# Nanobody interface with a Marinomonas DUF6932 family protein

The target was a DUF6932 family protein from Marinomonas.

Target sequence: MSQKETFEPLYNGGFHVKTLGQIKSELVDAFPLSQTRLILFNKFSLFLDHLINKLHVKPDTIWIDGSYTTVKENPADIDILVVFDKDSANAMSQNNQKDLKQLIANKGFSSLYSCDVYWVSKGDQEMMSYWRGWYGFDRKDNAKGIIKLTMEEPV

Starting nanobody, numbered sequentially along the chain: QVQLVESGGGLVQPGGSLRLSCAASGFTLSDYNMGWFRQDPGKEREFVAALRWVPPGTAYADSVKGRFTISRDNAKNTLYLQMNNPKPEDTAVYYCARAVGLFGYRSPSDYDYWGQGTQVTVSS

In silico complex, binder last:
């Protein structure tokens, strides 16, 4: 076993659709002694605002994984996969696309929001399968759950 | 005024190497996804390799992975395709192209500017 610790996942294998409120309740409020989880959640909310409302990147879906979705008391960051539709994303203004390129080139999402952000086109089945495998299993090949963020409000 | 000019094509022996160049003018090459495609007569253009921003990095067709390398020189505003260990099936006209936006890189429809092409022939 490597010196890196593996923490038990919070969710069984497969996708788990969650709202921001559910993520806060289950990953923040459930860890009242955590020194990082609330800070990371607030930064994640600012990341979403920047991505969606300032840059107008309209993701198809966002997957959340990494130690934030485990029993680890104090994760350091949030691992995020942005699933995009390339035609919708290319409709962004030239200025917003240049701003996004600059953020990617300078690792700005990590430095500003402690978010490790990865990207995949929803039409790229090979890369979607790769990320499902990478996020959906731990280093011992045990299944672990992936959070899919939904912005839809409950009925 | 956007121009892409490929060079460096020619005859190469199997197991040899060849480097293609694509000189870009009228735009900054590093601001765009850039790609290499190839085409046999009567067939559609086939993806070979790309430098992309979303996701950042390189992408390759399975048929060329481990043998071809895409790169760029920002000071010269030039894109490259290093072709190592070429095979007869790599014989084609090779095109460099500039993408429409930062998203998408594998399809010819992702690209709005193309060079004139350079012929690569791998002897059998």
């Amino acid at each position: 076993m490597s010196q890196k610790e593996t923490f038990e996942p919070l969710y069984n294998g497969g996708f788990h659709v969650k709202t921001l409120g559910q993520i806060k309740s289950e990953l923040v409020d459930a860890f009242p002694l955590s020194q990082t989880r609330l800070i990371l959640f607030n930064k994640f909310s600012l990341f979403l605002d920047h991505l969606i409302n300032k840059l107008h990147v309209k993701p198809d879906t966002i997957w959340i994984d990494g130690s934030y979705t485990t029993v680890k008391e104090n994760p350091a960051d949030i691992d995020i996969l942005v699933v995009f539709d390339k035609d919708s994303a290319n409709a962004m203004s030239q200025n917003n696309q240049k701003d996004l390129k600059q953020l990617i080139a300078n690792k700005g999402f990590s430095s500003l929001y402690s978010c490790d952000v990865y990207w995949v086109s929803k039409g790229d089945q090979e890369m979607m399968s790769y990320w499902r495998g990478w996020y959906g299993f731990d280093r011992k090949d045990n299944a672990k759950g992936i959070i899919k963020l939904t912005m839809e409000e409950p009925v | 005024q956007v121009q892409l000019v490929e060079s460096g094509g020619g005859l190469v022996q199997p197991g040899g190497s060849l480097r293609l160049s694509c000189a870009a003018s009228g735009f900054t090459l590093s601001d765009y996804n850039m790609g290499w495609f190839r085409q046999d007569p009567g067939k559609e253009r086939e993806f070979v390799a790309a430098l992309r921003w979303v996701p950042p990095g390189t992408a390759y067709a399975d048929s060329v992975k481990g043998r071809f390398t895409i790169s760029r020189d920002n000071a010269k505003n030039t894109l490259y395709l290093q072709m190592n260990n070429p095979k007869p099936e790599d014989t084609a006209v090779y095109y460099c192209a500039r993408a429409v936006g930062l998203f998408g890189y594998r399809s010819p429809s992702d690209y709005d500017y193309w060079g004139q092409g350079t012929q690569v022939t791998v002897s059998s």

All structures and binding effects described here are model predictions, and none should be taken as an experimental finding.

## The CDR2 and CDR3 loops

The first design made P56M/F103L in the starting nanobody, which served as the template (the best design so far). The takeaway was that predicted binding deteriorated sharply. In CDR2, P56 had rested against target I104. In CDR3, F103 had lain among target F84, K86, A89, N90, M92 and L100, with a backbone hydrogen bond to N90. The variant could not be placed reliably on the target, and the loss could not be assigned to either change.

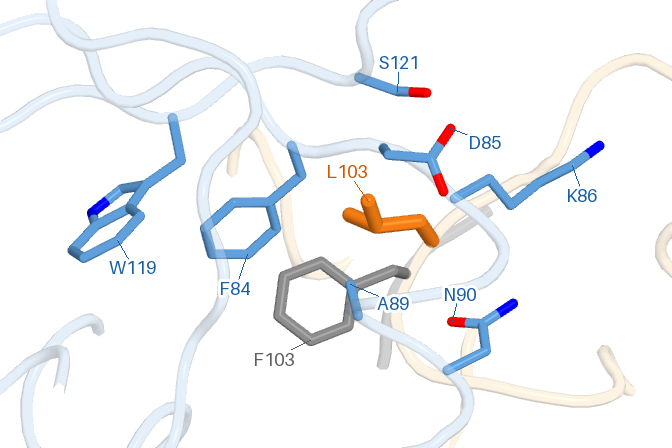
F103L near target F84, K86 and W119, with the old side chain in gray, the new one in orange and target residues in blue. Throughout, dashed lines are the polar contacts of just the one model drawn; some don't hold up in repeat predictions, and the text doesn't count them.

P55V/G104L was predicted to be strongly unfavorable for binding. Binder P55 had only grazed target W119, and binder G104 had only grazed target K86. No dependable binding mode emerged. Proline restricts the backbone and glycine permits unusual turns, so either residue may have mattered more for loop shape than for contact.

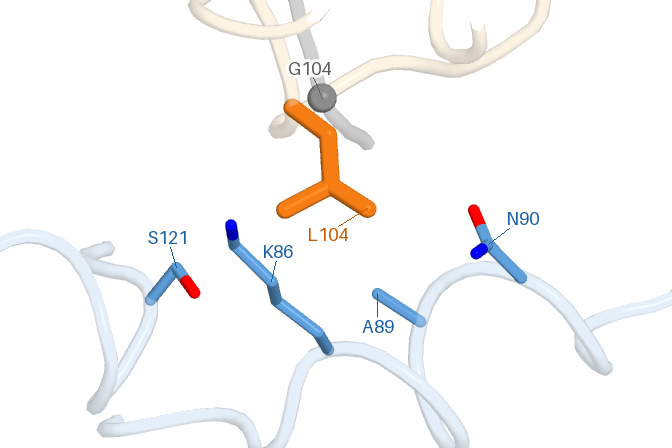
G104L beside target K86, A89, N90 and S121.

G101S/F103Y rendered the binder much less potent at binding the target in the model. Binder G101 had been in marginal contact with target N90 and Q97, and the new complex was too uncertain to read. Tyrosine's hydroxyl may have been costly among the largely nonpolar groups around F103, although the serine was not tested separately.

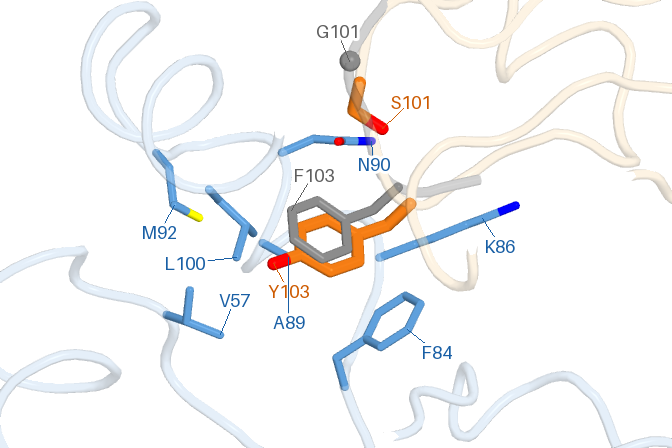
G101S/F103Y laid onto the template's pose, near target F84, N90, M92 and L100.

For P55A/D110G, the computed takeaway was a steep decline in binding, with no trustworthy placement. Binder D110 had leaned against target K86 and formed a salt bridge with it, which a glycine side chain cannot do. Alanine also removed the ring constraint at binder position 55, so both changes were plausible causes. The starting nanobody remained the template.

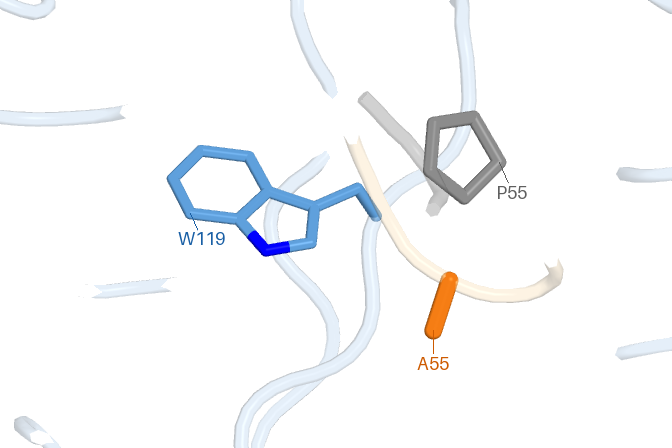
P55A laid onto the template's pose, next to target W119.

## CDR3 and the target surface from F84 to K101

G101N/F103V was predicted to be favorable for binding. Where glycine had hardly reached the target, binder N101 lay against N90 and Q97 and hydrogen-bonded to Q94 and Q97. An amide can both donate and accept hydrogen bonds, which suits this polar patch. V103 gave up most of the phenylalanine's contacts but kept target K86 and the backbone bond to N90.

Elsewhere, binder D31 exchanged its salt bridge with target K101 for a backbone hydrogen bond, while binder W53 and V54 gained contact with target I104 and V120, respectively. The two changes could not be credited separately, and both entered the template.

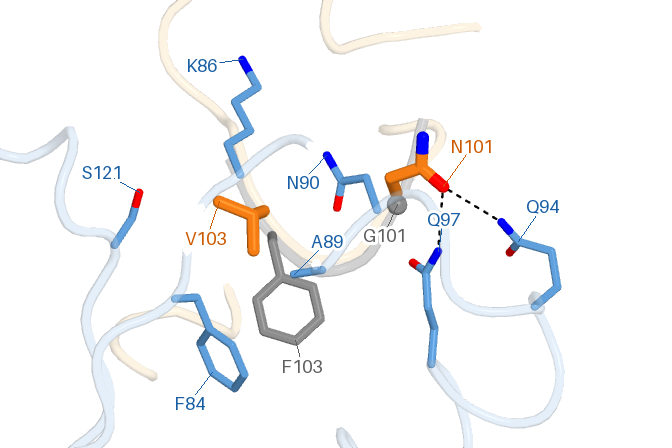
G101N/F103V with target K86, N90, Q94 and Q97.

V103T/D110E left the binder far less potent in the prediction, with no credible bound arrangement. Threonine resembles valine in shape but replaces a methyl, in a side chain that had touched target K86, with a hydroxyl. Glutamate kept the charge used in the salt bridge to K86 but lengthened its reach. Both changes looked modest, and this design alone could not tell them apart.

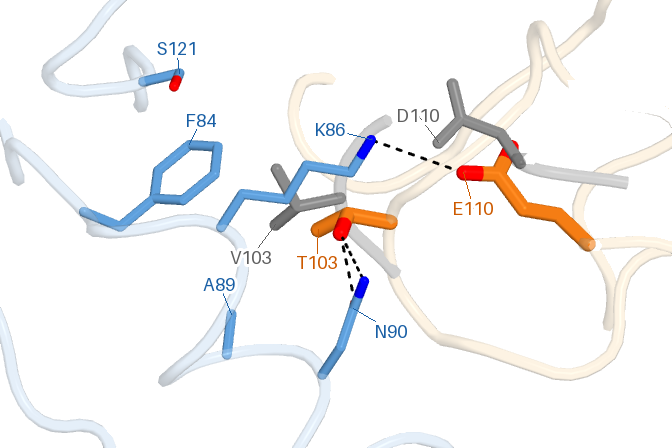
V103T/D110E near target F84, K86 and N90.

The takeaway for L102I was that modelled binding improved. Like leucine, binder I102 sat against target Q97, L100 and K101 and made a backbone hydrogen bond to Q97, although its backbone bond to N90 was lost. The contacts therefore did not explain the gain. Isoleucine branches closer to the backbone and may have steadied the loop or fitted more snugly. It was kept in the template.

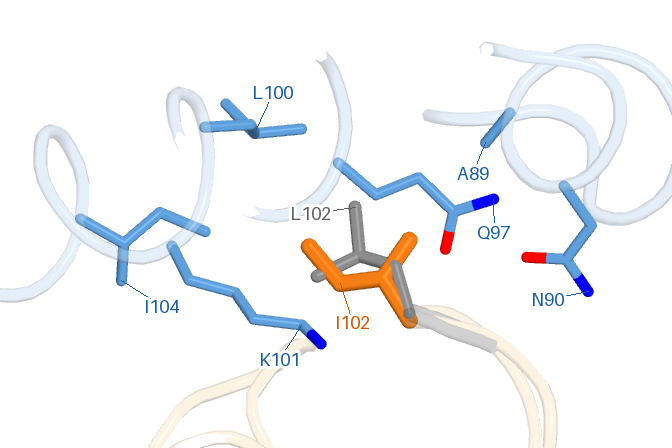
L102I among target N90, Q97, L100 and K101.

G104T was computed to be highly unfavorable for binding. The threonine merely brushed target K86 and S121, but other contacts rearranged. Binder W53 lost target I104 and A105, while binder V54 picked up I104 and P55 settled against target W119. Binder D31 reverted from a backbone bond to a salt bridge with target K101. Together with the earlier G104L design, this suggested that the loop needed glycine's small size or backbone freedom.

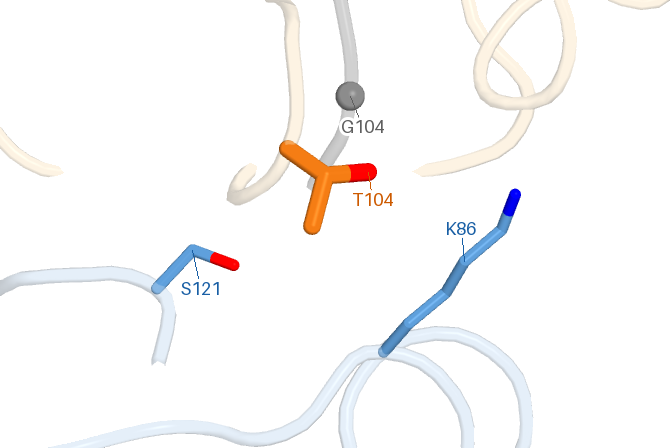
G104T beside target K86 and S121.

I102N/V103L was predicted to make the binder much less potent, and its position on the target shifted. Binder N102 retained only a glancing contact with target K101, losing Q97 and L100. L103 left target K86 and N90 for the hydrophobic group of F84, L100, I104 and W119.

In CDR2, W53 lost target K101, and V54 moved from target F84 and V120 to Y118. Binder R52 and P55 reached target M127 and Y130, respectively. These new contacts apparently did not make up for the lost ones, which included CDR3's backbone bonds to target N90 and Q97. The L102I design remained the template.

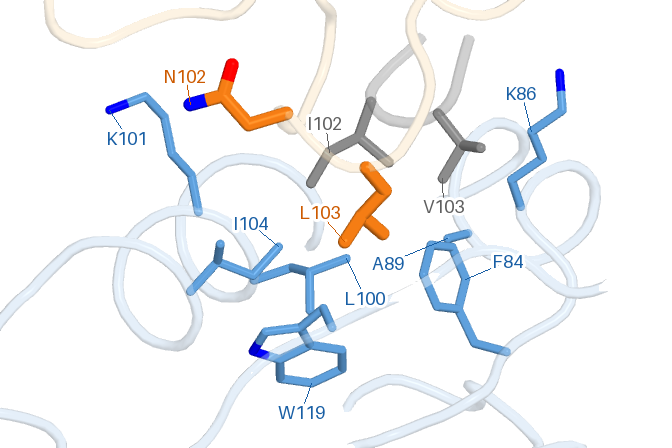
I102N/V103L with target F84, L100, K101, I104 and W119.

## Contacts around target K101, K86 and F84

With W53F/D110E, the takeaway was better predicted binding. The smaller F53 ring kept target K101 but gave up I104 and A105, and E110 preserved the salt bridge to target K86. Binder I102 gained target A89 and V103 gained target F84, while binder Y105 lost a hydrogen bond to target D124.

CDR3 may have seated more closely, though neither change was tested alone. Both joined the template. That glutamate was tolerated here also pointed to threonine as the likelier problem in V103T/D110E.

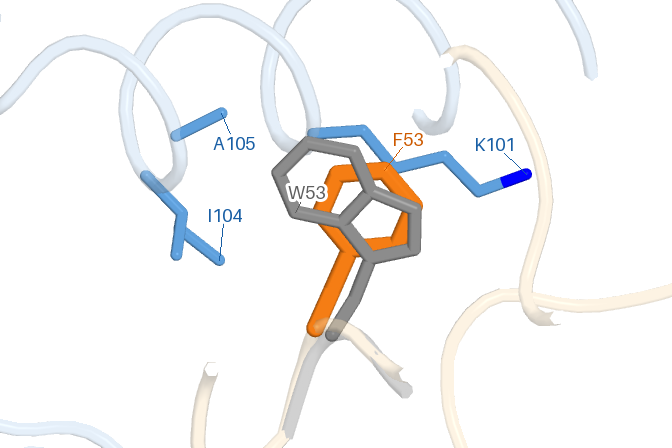
W53F beside target K101, I104 and A105.

V103D was markedly unfavorable for predicted binding and gave no reliable complex. Valine had contacted target F84 and K86, with its backbone bonded to N90. Despite the nearby lysine, aspartate probably paid too much to shed water beside the F84 ring. As a lone change, it showed how sensitive this binder position was.

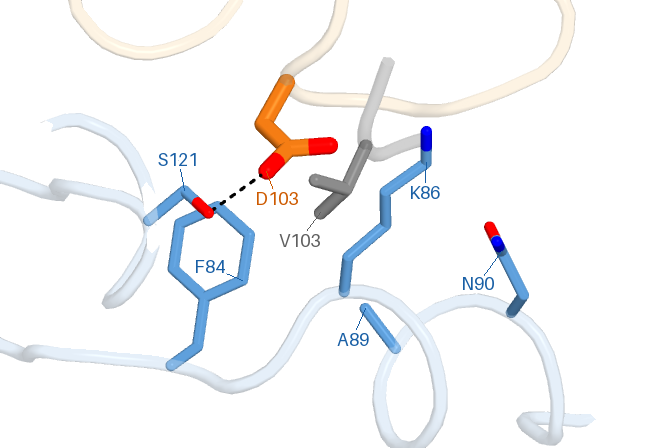
V103D near target F84, K86 and N90.

P55W/V103K rendered the binder far less potent in the model, which found no convincing placement. Tryptophan put a bulky ring where proline had only skimmed target W119, D124 and M127. Lysine brought a positive charge to the nonpolar contact with target F84, close to the like charge of K86. Either could have disrupted the interface.

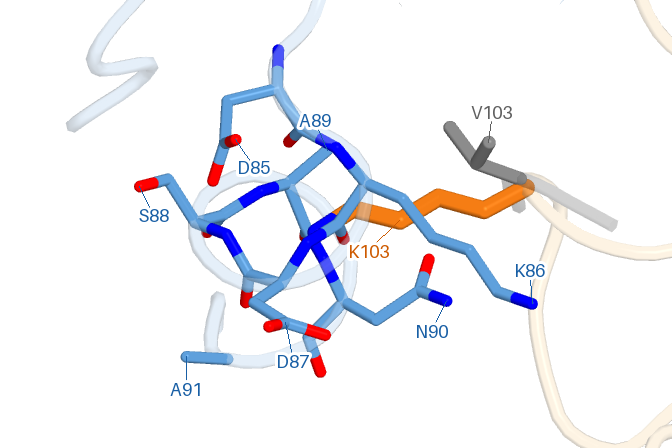
V103K laid onto the template's pose, near target K86, A89 and N90.

The takeaway for F53Y/E110Y was a large drop in expected binding, with the binder's position left uncertain. The first change added a hydroxyl to the ring that lay against target K101. The second removed the charge paired with target K86. As with D110G, losing that salt bridge was a plausible cause, but neither design isolated it.

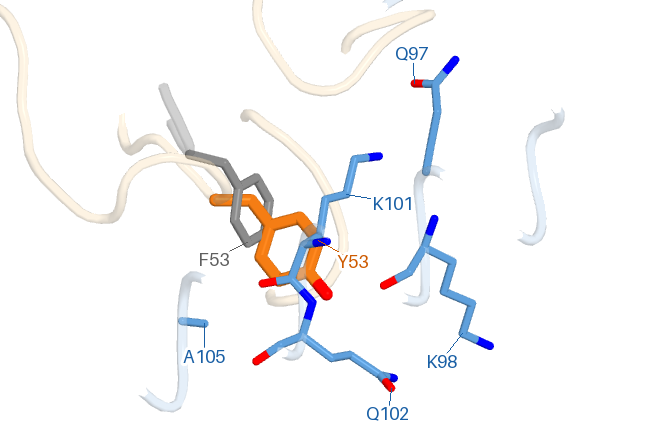
F53Y laid onto the template's pose, near target K98, K101 and A105.

N101G/V103F was predicted to be very unfavorable for binding. Glycine removed the amide that had bonded to target Q94 and Q97, and phenylalanine added bulk beside target F84 and K86. The starting nanobody had carried both residues, yet here no dependable complex formed. The benefit of N101/V103 evidently held as a pair in the newer template, whose other changes may have left less room for the ring.

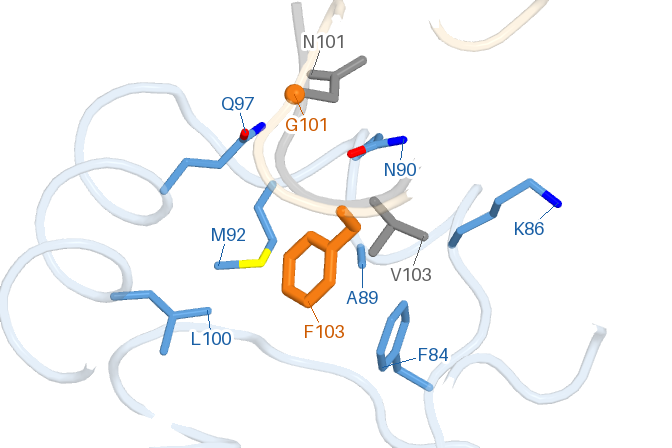
N101G/V103F with target F84, K86, N90 and Q97.

## The target strands at F84 and W119 to S121

V54P made the binder much less potent in the prediction. Proline kept valine's contacts with target F84, V120 and S121 and added W119. Binder N33 gained a hydrogen bond to target K101, R52 a salt bridge to target D124, and F53 a contact with target I104. Meanwhile, binder D31 lost its backbone bond to K101 and P56 lost I104.

The contacts did not readily explain so large a decline. A proline directly before P55 and P56 may have strained CDR2, and the change was dropped.

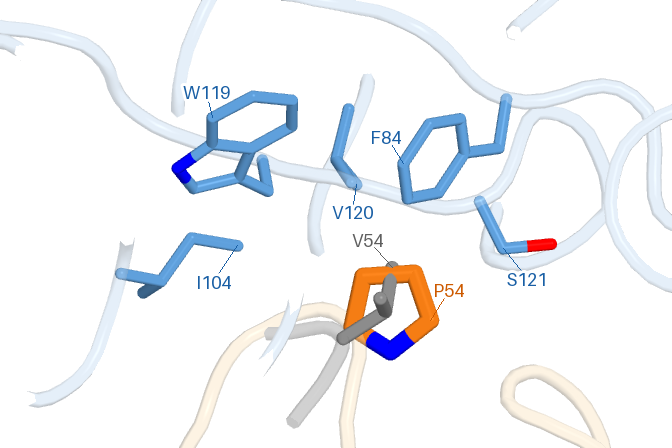
V54P against target F84, W119, V120 and S121.

For V103E, the takeaway was that computed binding fell heavily, and no reliable binding mode remained. Glutamate reaches farther than aspartate, but it proved no better a replacement for valine against target F84 and K86. Both single changes suggested that this spot disfavored a negative charge.

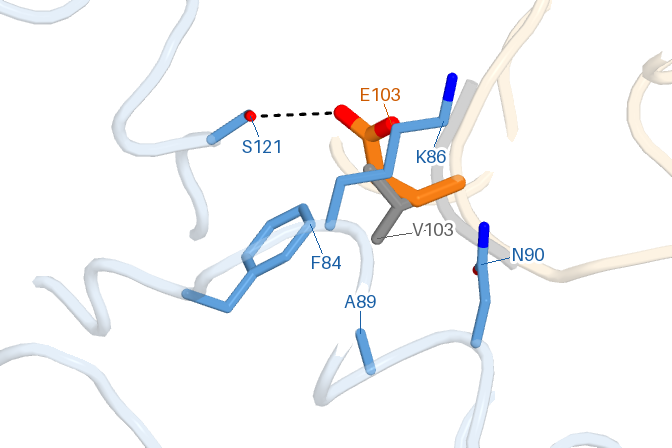
V103E near target F84, K86 and N90.

## What the target wants from a binder

The best design was the template reached with W53F/D110E, which carried W53F/G101N/L102I/F103V/D110E relative to the start. Its predicted binding was far better than the starting nanobody's, and its interface was modelled with confidence.

Final sequence: QVQLVESGGGLVQPGGSLRLSCAASGFTLSDYNMGWFRQDPGKEREFVAALRFVPPGTAYADSVKGRFTISRDNAKNTLYLQMNNPKPEDTAVYYCARAVNIVGYRSPSEYDYWGQGTQVTVSS

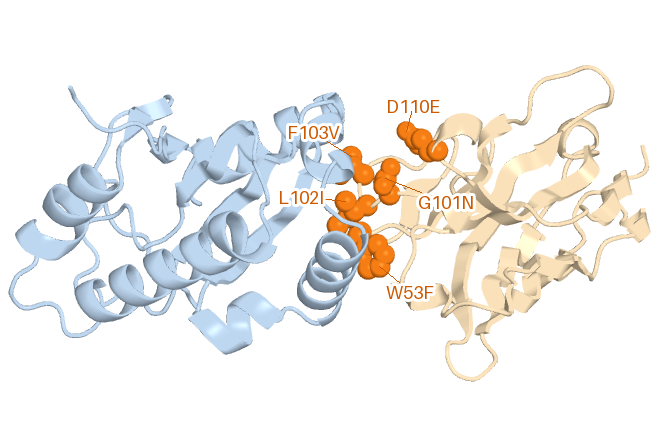
The final complex, with the target in pale blue, the binder in pale orange and side chains that differ from the start as orange spheres.

In CDR3, the predictions favored an amide at binder position 101 facing target N90, Q94 and Q97, paired with a compact, nonpolar valine at 103 against target F84 and K86. Between them, isoleucine was preferred to leucine for the surface formed by target A89, Q97, L100 and K101. The backbones of binder 102 and 103 bonded to Q97 and N90, respectively. Every retained design also had glycine at binder 104 and an acidic residue at 110 paired with target K86.

In CDR2, the predictions favored an aromatic ring at 53 against target K101, valine at 54 on target F84, V120 and S121, and the original prolines at 55 and 56, the latter against target I104 and W119. In CDR1, D31 added a backbone hydrogen bond to target K101.

The clearest changes to avoid, each predicted to be damaging on its own, were an acidic residue at binder 103, threonine at 104 and proline at 54. Other polar or charged residues at 103, asparagine at 102, loss of the charge at 110 and replacement of either CDR2 proline also fared poorly, but were only tested alongside another change.